# Minibinder variants against a Rhodobacterales protein

The target is the protein required for attachment to host cells, from Rhodobacterales.

Target sequence: MIKMPKSLWIVVADGAKALFVQNVSDTIDPDLRVMRVDEIDIPNTAKLGTEQPGRRDGPAGAGRSAIEPTDWHRLAKEEFASTIAALLNKWAQAGGITDLVIVAPPQTLGELRAALSPKVTGVVRAEMAKDLTNHTLPDIAKLVMAEMADI

Starting binder: MEEEDRRHVLRMARRFKEAAAKEARPGEEDLLREVIRRLDEAAREARDPFDGLLSFFNAFLAYLMAKEERRRRLAQ

Computed backbone of the complex, before any changes:
Amino acid sequence: MIKMPKSLWIVVADGAKALFVQNVSDTIDPDLRVMRVDEIDIPNTAKLGTEQPGRRDGPAGAGRSAIEPTDWHRLAKEEFASTIAALLNKWAQAGGITDLVIVAPPQTLGELRAALSPKVTGVVRAEMAKDLTNHTLPDIAKLVMAEMADI
Amino acid sequence: MEEEDRRHVLRMARRFKEAAAKEARPGEEDLLREVIRRLDEAAREARDPFDGLLSFFNAFLAYLMAKEERRRRLAQ
């Protein structure tokens, strides 16, 4: 098992940010470069004024049909993961991915798995259930290399 | 924009329009019509799927904020 294949893609994502990293060197001296960053800025519901969902519409029993703010956050996060998957599916269909590591929190991993094609899942070498979107490339490299060494 | 990307953009727009319709209450028909219009416009103008998603999300948030402001004024 080699630790860091040449051309390895590493996707580091959460519900709002994705880093697409590739090893552009050989397996002996890896050279990781961020090839693409996609991010959506999702403001929290605090910008909806004094948002306290049950107070102005009634007490805690406002009804089971009440629409909760979490539905739109979930929609945005689901579509973000679906869009990452669509990009990876397109790249894999074009023959552009031969080895992939996915690093994302458990919810994002689950959403990606649901949307990734067999071509992509067939080249996934490791999945790490972590949010590393705010980590440096050296830290990401170290953690991914450690994960691949245990395989 | 490639055909696969256009299909993905349109699917996302449809999902946001469906969510907007589910959030609509009686008397909010004007707000719903406006967000539908903005979502359709955003889909036409999207340069890629991530750009489109950001535009859809912003349009949807504006819709929710308008609904909340109207509700707050009526509660006064």

All structures and binding outcomes described here are computed predictions, not measurements.

## Round 1: E23→Q and F50→I

The binder's E23 lies near the like-charged target D71, while its F50 rests against target D38, F80, T83 and I84. With both mutations, predicted affinity is essentially unchanged, and the starting design remains the running best. Q23 removes the charge pairing and I50 loses target I84. Either both effects are small or they cancel.

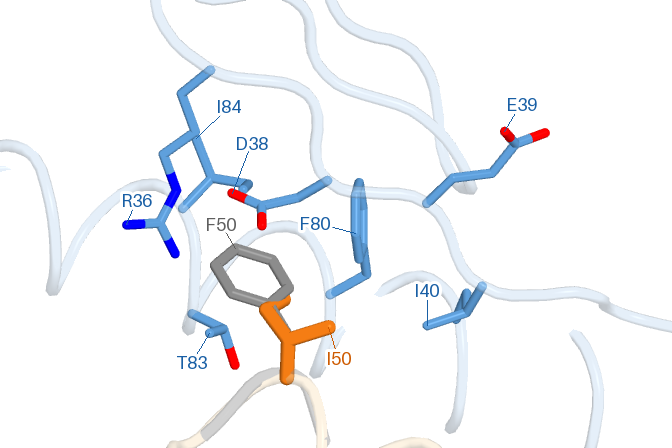
Binder F50→I near target D38, F80, T83 and I84, with the old side chain gray, the new one orange and target residues blue. Each close-up shows one of several predicted models, with close polar atoms joined by dashes; only those that persist from model to model count as bonds in the text.

## Round 2: R15→Y

R15, on binder helix 1, forms salt bridges with target E78 and E79, touches L75 and sits near the positive R74. Predicted affinity decreases sharply with tyrosine, which is dropped. Y15 contacts only target E79, and binder M65 parts from target L48. The lost salt bridges may matter in this particular design, though the distant change could also contribute.

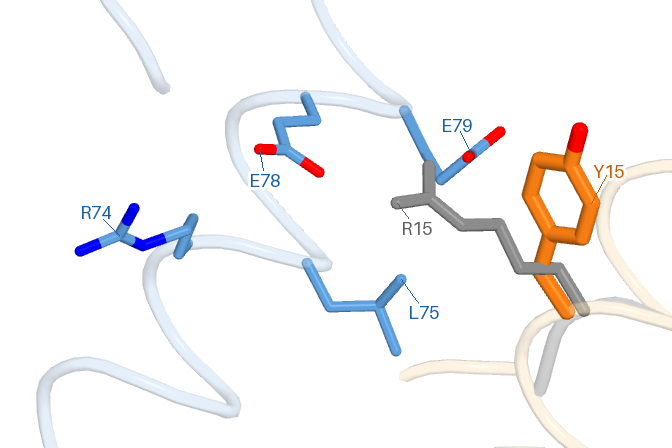
Binder R15→Y beside target R74, L75, E78 and E79.

## Round 3: F16→A

The neighboring binder residue, F16, leans on target L75. Alanine brings a large decrease in predicted affinity, so F16 stays. A16 scarcely reaches the leucine, suggesting that a methyl group is too small to cover this nonpolar patch.

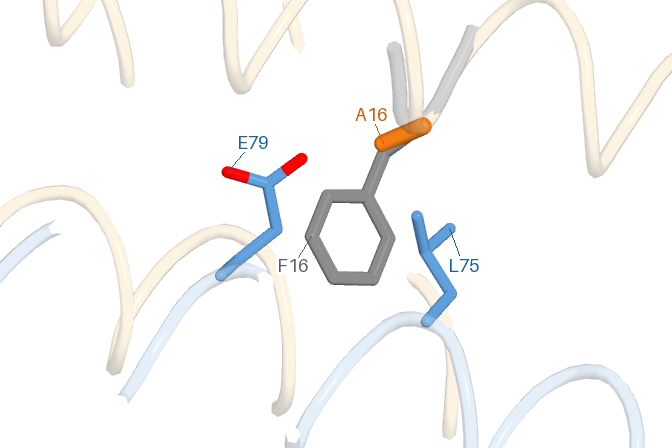
Binder F16→A with target L75 and E79.

## Round 4: F16→S and A19→S

Serines replace binder F16, which contacts target L75, and binder A19, which only grazes it. Predicted affinity decreases steeply, and neither is kept. Both serines merely brush L75, the binder shifts, and its M65 loses target L48. Missing nonpolar bulk at position 16 is a plausible cause, but the share of A19→S is unknown.

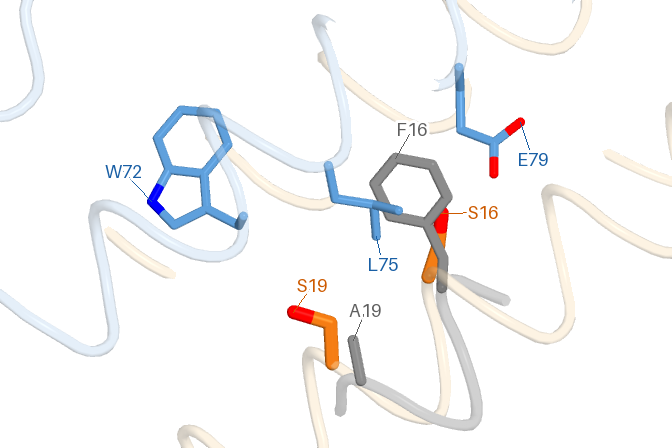
Binder F16→S and A19→S near target W72, L75 and E79.

## Round 5: F57→I

F57, on binder helix 3, sits among target I42, P43, W72 and A76. Predicted affinity increases greatly, making this variant the running best. I57 keeps target W72 and A76 and trades I42 and P43 for I40, while binder F16 gains target A76. The compact, branched side chain probably fits this hydrophobic site better than a ring, letting both helices settle against it.

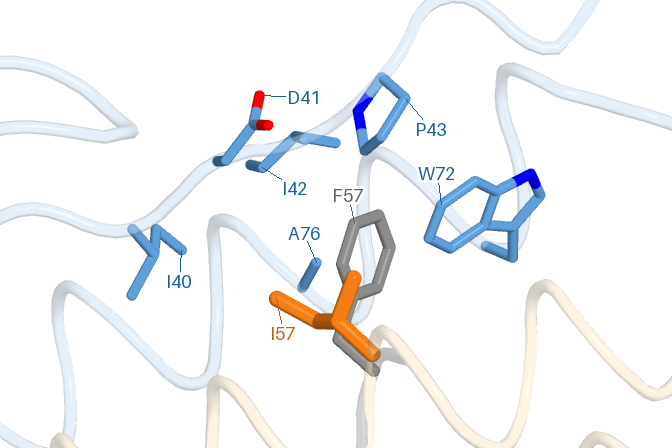
Binder F57→I among target I40, I42, P43, W72 and A76.

## Round 6: M12→I

Binder M12 lies against target E79. Isoleucine leaves predicted affinity about level and is not adopted. I12 makes the same contact, so either nonpolar shape seems to serve.

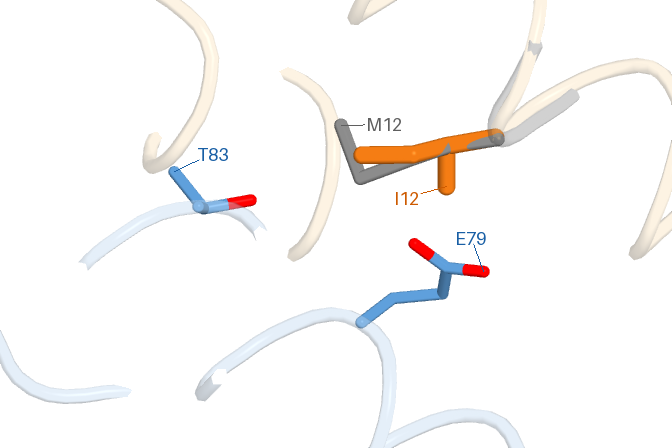
Binder M12→I beside target E79 and T83.

## Round 7: L53→M and L64→N

On binder helix 3, L53 contacts target I40, E79 and F80, and L64 contacts target W72. The pair decreases predicted affinity substantially and is set aside. M53 retains its partners and adds target T83, whereas N64 only skims target L48, G49 and W72. A short, polar amide likely covers the tryptophan poorly, although methionine could share the blame.

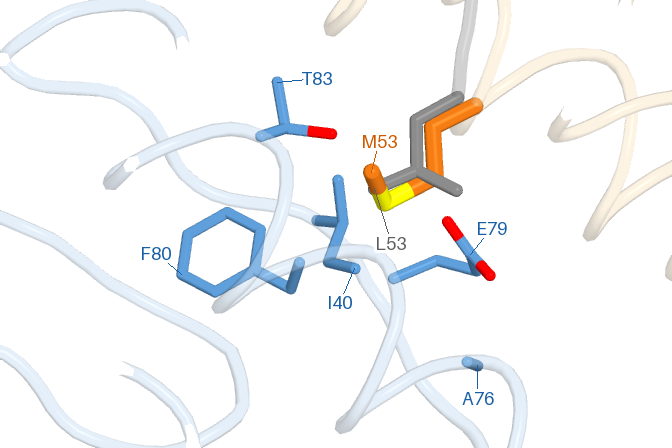
Binder L53→M with target I40, E79, F80 and T83.

## Round 8: E68→L

In the running best, binder E68 touches G49 in a target loop. Predicted affinity holds steady with leucine, so E68 remains. L68 rests on target L48 instead, a nonpolar contact that apparently offers no net advantage.

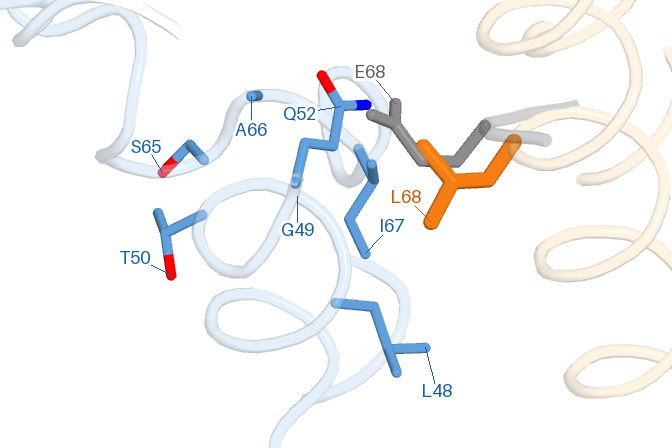
Binder E68→L near target L48 and G49.

## Round 9: L53→R

This mutation puts a charge where binder L53 meets target I40, E79 and F80. A large decrease in predicted affinity follows, and leucine is retained. The binder adopts a different pose, with R53 forming a salt bridge to target E79 and a hydrogen bond to T83. These polar links seem unable to replace the hydrophobic packing against I40 and F80.

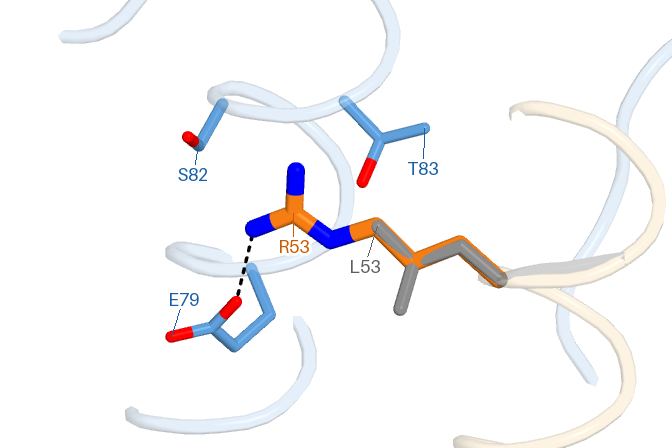
Binder L53→R near target E79, S82 and T83, with the old binder overlaid on the new pose.

## Round 10: M12→R and F50→N

Binder M12 touches target E79, and binder F50 spans target D38, F80, T83 and I84. Predicted affinity decreases markedly, and both mutations are discarded. R12 adds a salt bridge to E79. N50 hydrogen-bonds to D38 but loses its other partners, and binder H8 lets go of target T83 and A86. Uncovering the hydrophobic F80 and I84 is a likely cost, though neither mutation is tested alone.

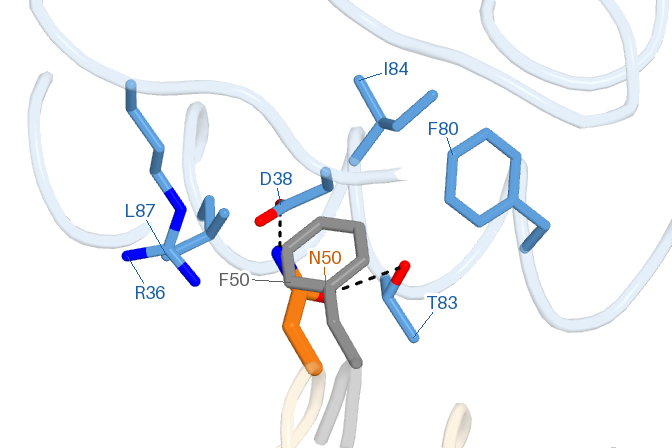
Binder F50→N with target D38, F80, T83 and I84.

## Round 11: E68→L and R72→W

Near the binder's C-terminus, E68 touches target G49 and R72 has no consistent partner. There is no appreciable change in predicted affinity, and the running best stands. L68 meets target L48, G49 and I67, while the new tryptophan only grazes target R55, perhaps too peripherally to help.

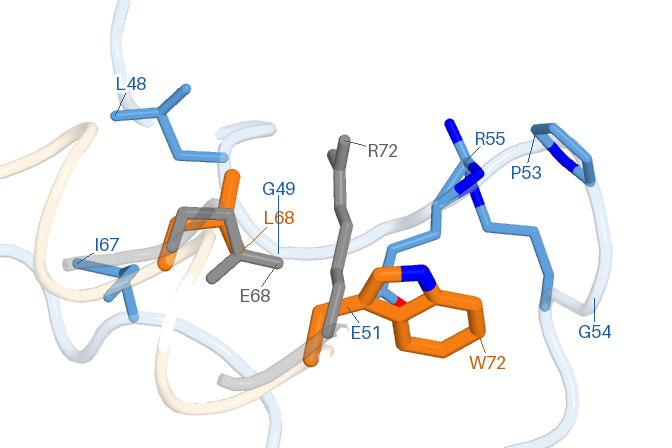
Binder E68→L and R72→W near target L48, G49, R55 and I67.

## Round 12: L54→Q and L61→H

Binder L54 makes only glancing contact with target D41, while binder L61 lies on target P43 and W72. Predicted affinity increases, and both mutations join F57→I in the running best. Q54 settles against D41 and hydrogen-bonds to its backbone, H61 keeps P43 and W72, and binder I57 gains target I42. An amide suits an exposed loop backbone and may explain the gain, but the two mutations cannot be credited separately.

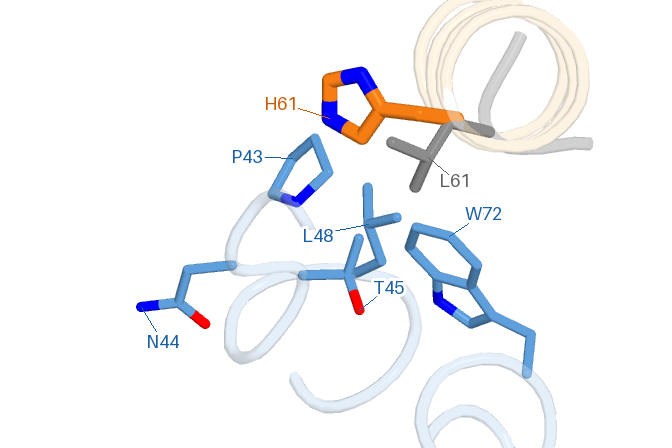
Binder L61→H beside target P43, T45 and W72.

## Round 13: F50→L

Binder F50 still covers target D38, F80, T83 and I84. Leucine gives much the same predicted affinity and is not carried forward. L50 contacts target D38, I40 and F80, while binder H8 loses target A86. Like isoleucine, and unlike asparagine, leucine preserves the F80 contact, suggesting that hydrophobic bulk matters more than aromaticity.

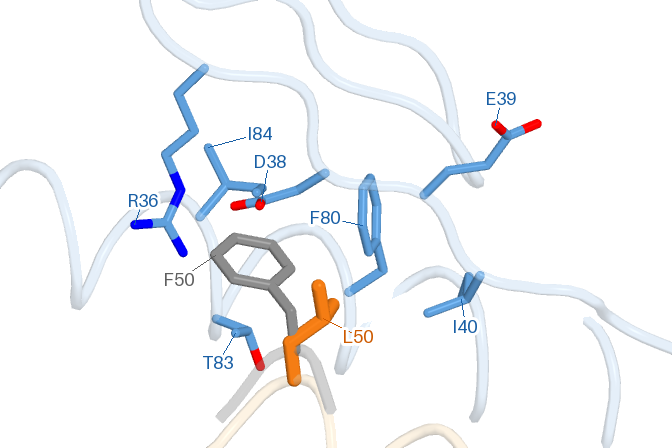
Binder F50→L among target D38, I40, F80, T83 and I84.

## Round 14: E2→Y and F16→I

Binder E2 forms a salt bridge with target K90, and binder F16 rests on target L75 and A76. Predicted affinity hardly moves, so neither mutation is kept. Y2 finds no lasting partner, and I16 turns to target W72, which binder H61 releases. The salt bridge appears dispensable, and isoleucine may compensate for the missing ring by reaching another nonpolar surface.

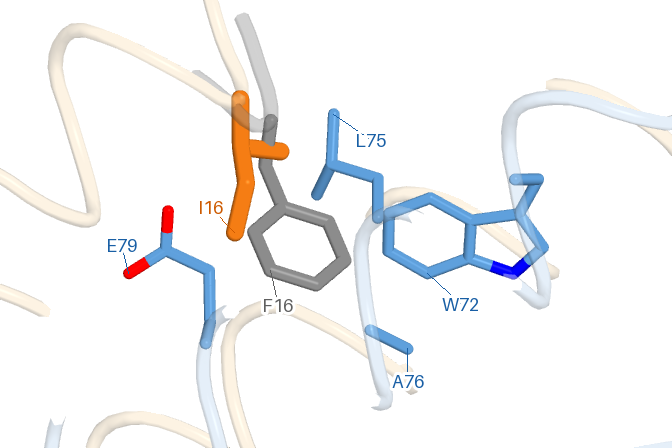
Binder F16→I with target W72, L75 and A76.

## Round 15: F16→V and F50→I

Branched side chains replace two binder rings: F16, on target L75 and A76, and F50, on target D38, F80, T83 and I84. Predicted affinity stays similar, leaving the running best in place. V16 contacts target W72 as binder H61 loses it, and I50 gives up only I84. Both sites seem to accept smaller hydrophobic residues that still reach the target.

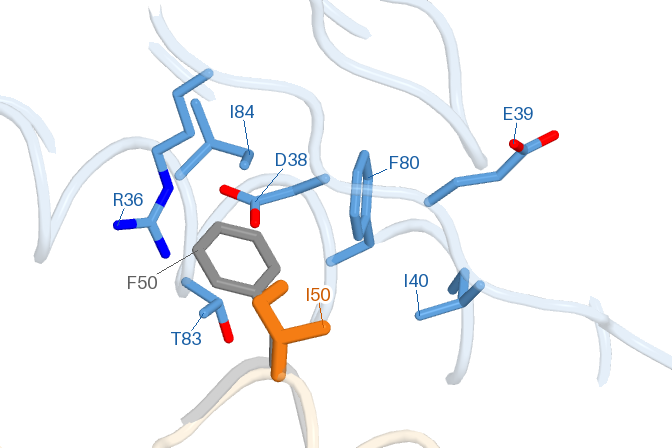
Binder F50→I beside target D38, F80, T83 and I84.

## Round 16: R15→Y and E68→R

Binder R15 touches target L75 and pairs with E78 and E79. Binder E68 now contacts target L48, hydrogen-bonds to the G49 backbone and lies near the like-charged E51. Together the mutations leave predicted affinity roughly unchanged and are not adopted. Y15 touches only E79, R68 just brushes L48, binder F16 loses target A76, and binder E23 gains target T70.

The contacts do not clearly explain the contrast with round 2. The altered helix 3 may make R15 less necessary, or relief of the repulsion with E51 may offset its loss.

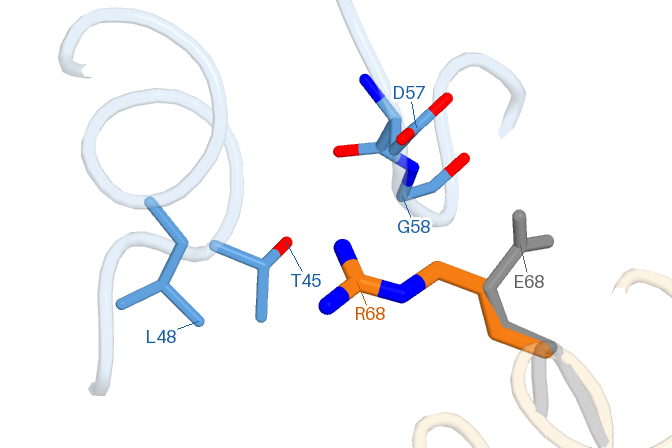
Binder E68→R near target T45, L48, D57 and G58, with the old binder overlaid on the new pose.

## Round 17: R44→E and H61→Y

R44, on binder helix 2, has no regular target contact, whereas binder H61 lies against target P43 and W72. No clear change in predicted affinity results, and the running best holds. E44 likewise lacks a partner, and Y61 adds target T45 to the existing contacts. Position 61 appears to tolerate several side chains that cover the proline and tryptophan.

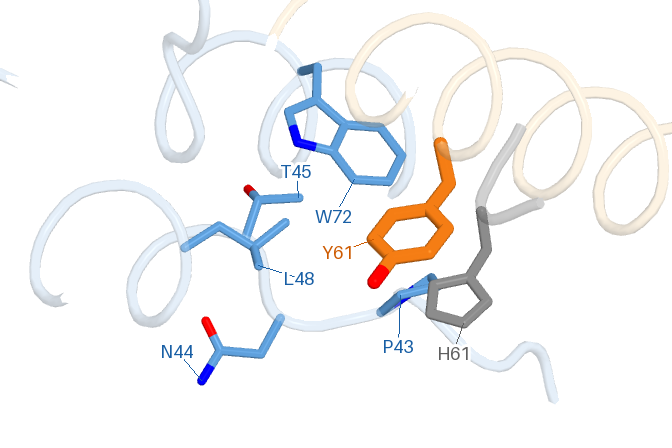
Binder H61→Y with target P43, T45 and W72.

## Round 18: E2→Q

Glutamine removes the charge with which binder E2 pairs with target K90. Predicted affinity is about the same, and E2 stays. Q2 hardly reaches the lysine, but binder E4 comes into contact with it, so nearby acidic residues may stand in.

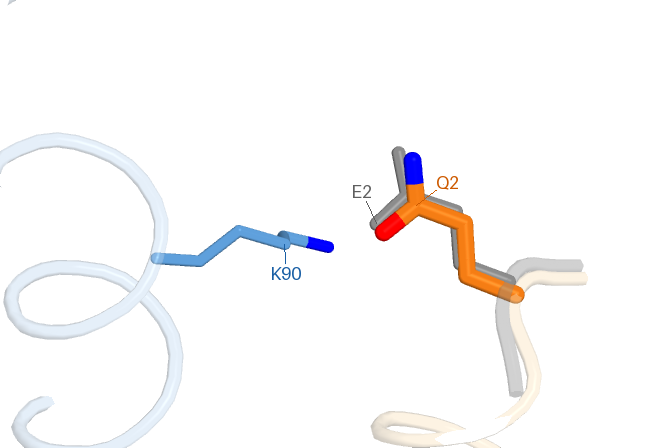
Binder E2→Q beside target K90.

## The overall best: F57→I, L54→Q and L61→H

The round 12 design ranks best, with a large increase in predicted affinity over the start and a confidently modelled interface.

Final binder: MEEEDRRHVLRMARRFKEAAAKEARPGEEDLLREVIRRLDEAAREARDPFDGLQSFINAFHAYLMAKEERRRRLAQ

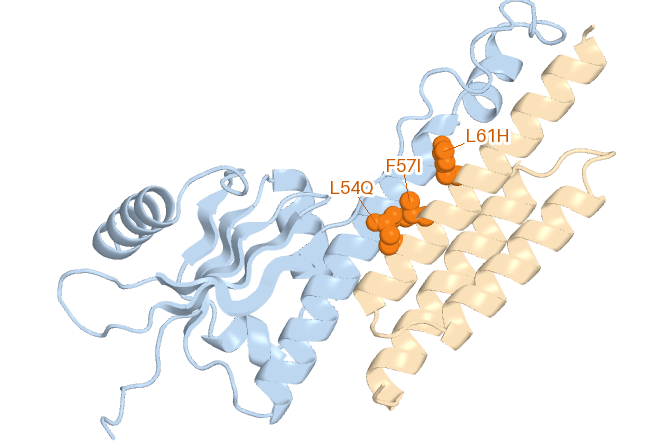
The final complex, with the target pale blue, the binder pale orange and side chains that differ from the start as orange spheres.

## What this target wants from a binder

The predictions favor a largely hydrophobic face on binder helix 3, laid across target I40, W72, A76 and F80. Isoleucine in place of phenylalanine at binder position 57 gives the clearest gain. Position 50 accepts phenylalanine, leucine or isoleucine, and leucine remains the best-supported choice at 53 and 64. Beside the target loop carrying D41 and P43, binder Q54 and H61 are favored as a pair, combining a backbone hydrogen bond with ring packing.

On binder helix 1, position 16 calls for a nonpolar side chain larger than alanine. Arginine at 15, facing target E78 and E79, is the safer choice, though its importance depends on context. The changes tried at binder positions 2, 23, 44, 68 and 72 bring no predicted benefit.

The predictions disfavor alanine or serine at 16, arginine at 53 and, on the evidence of paired mutations, asparagine at 50 or 64. In these models, a new salt bridge or hydrogen bond does not repay the loss of central hydrophobic packing.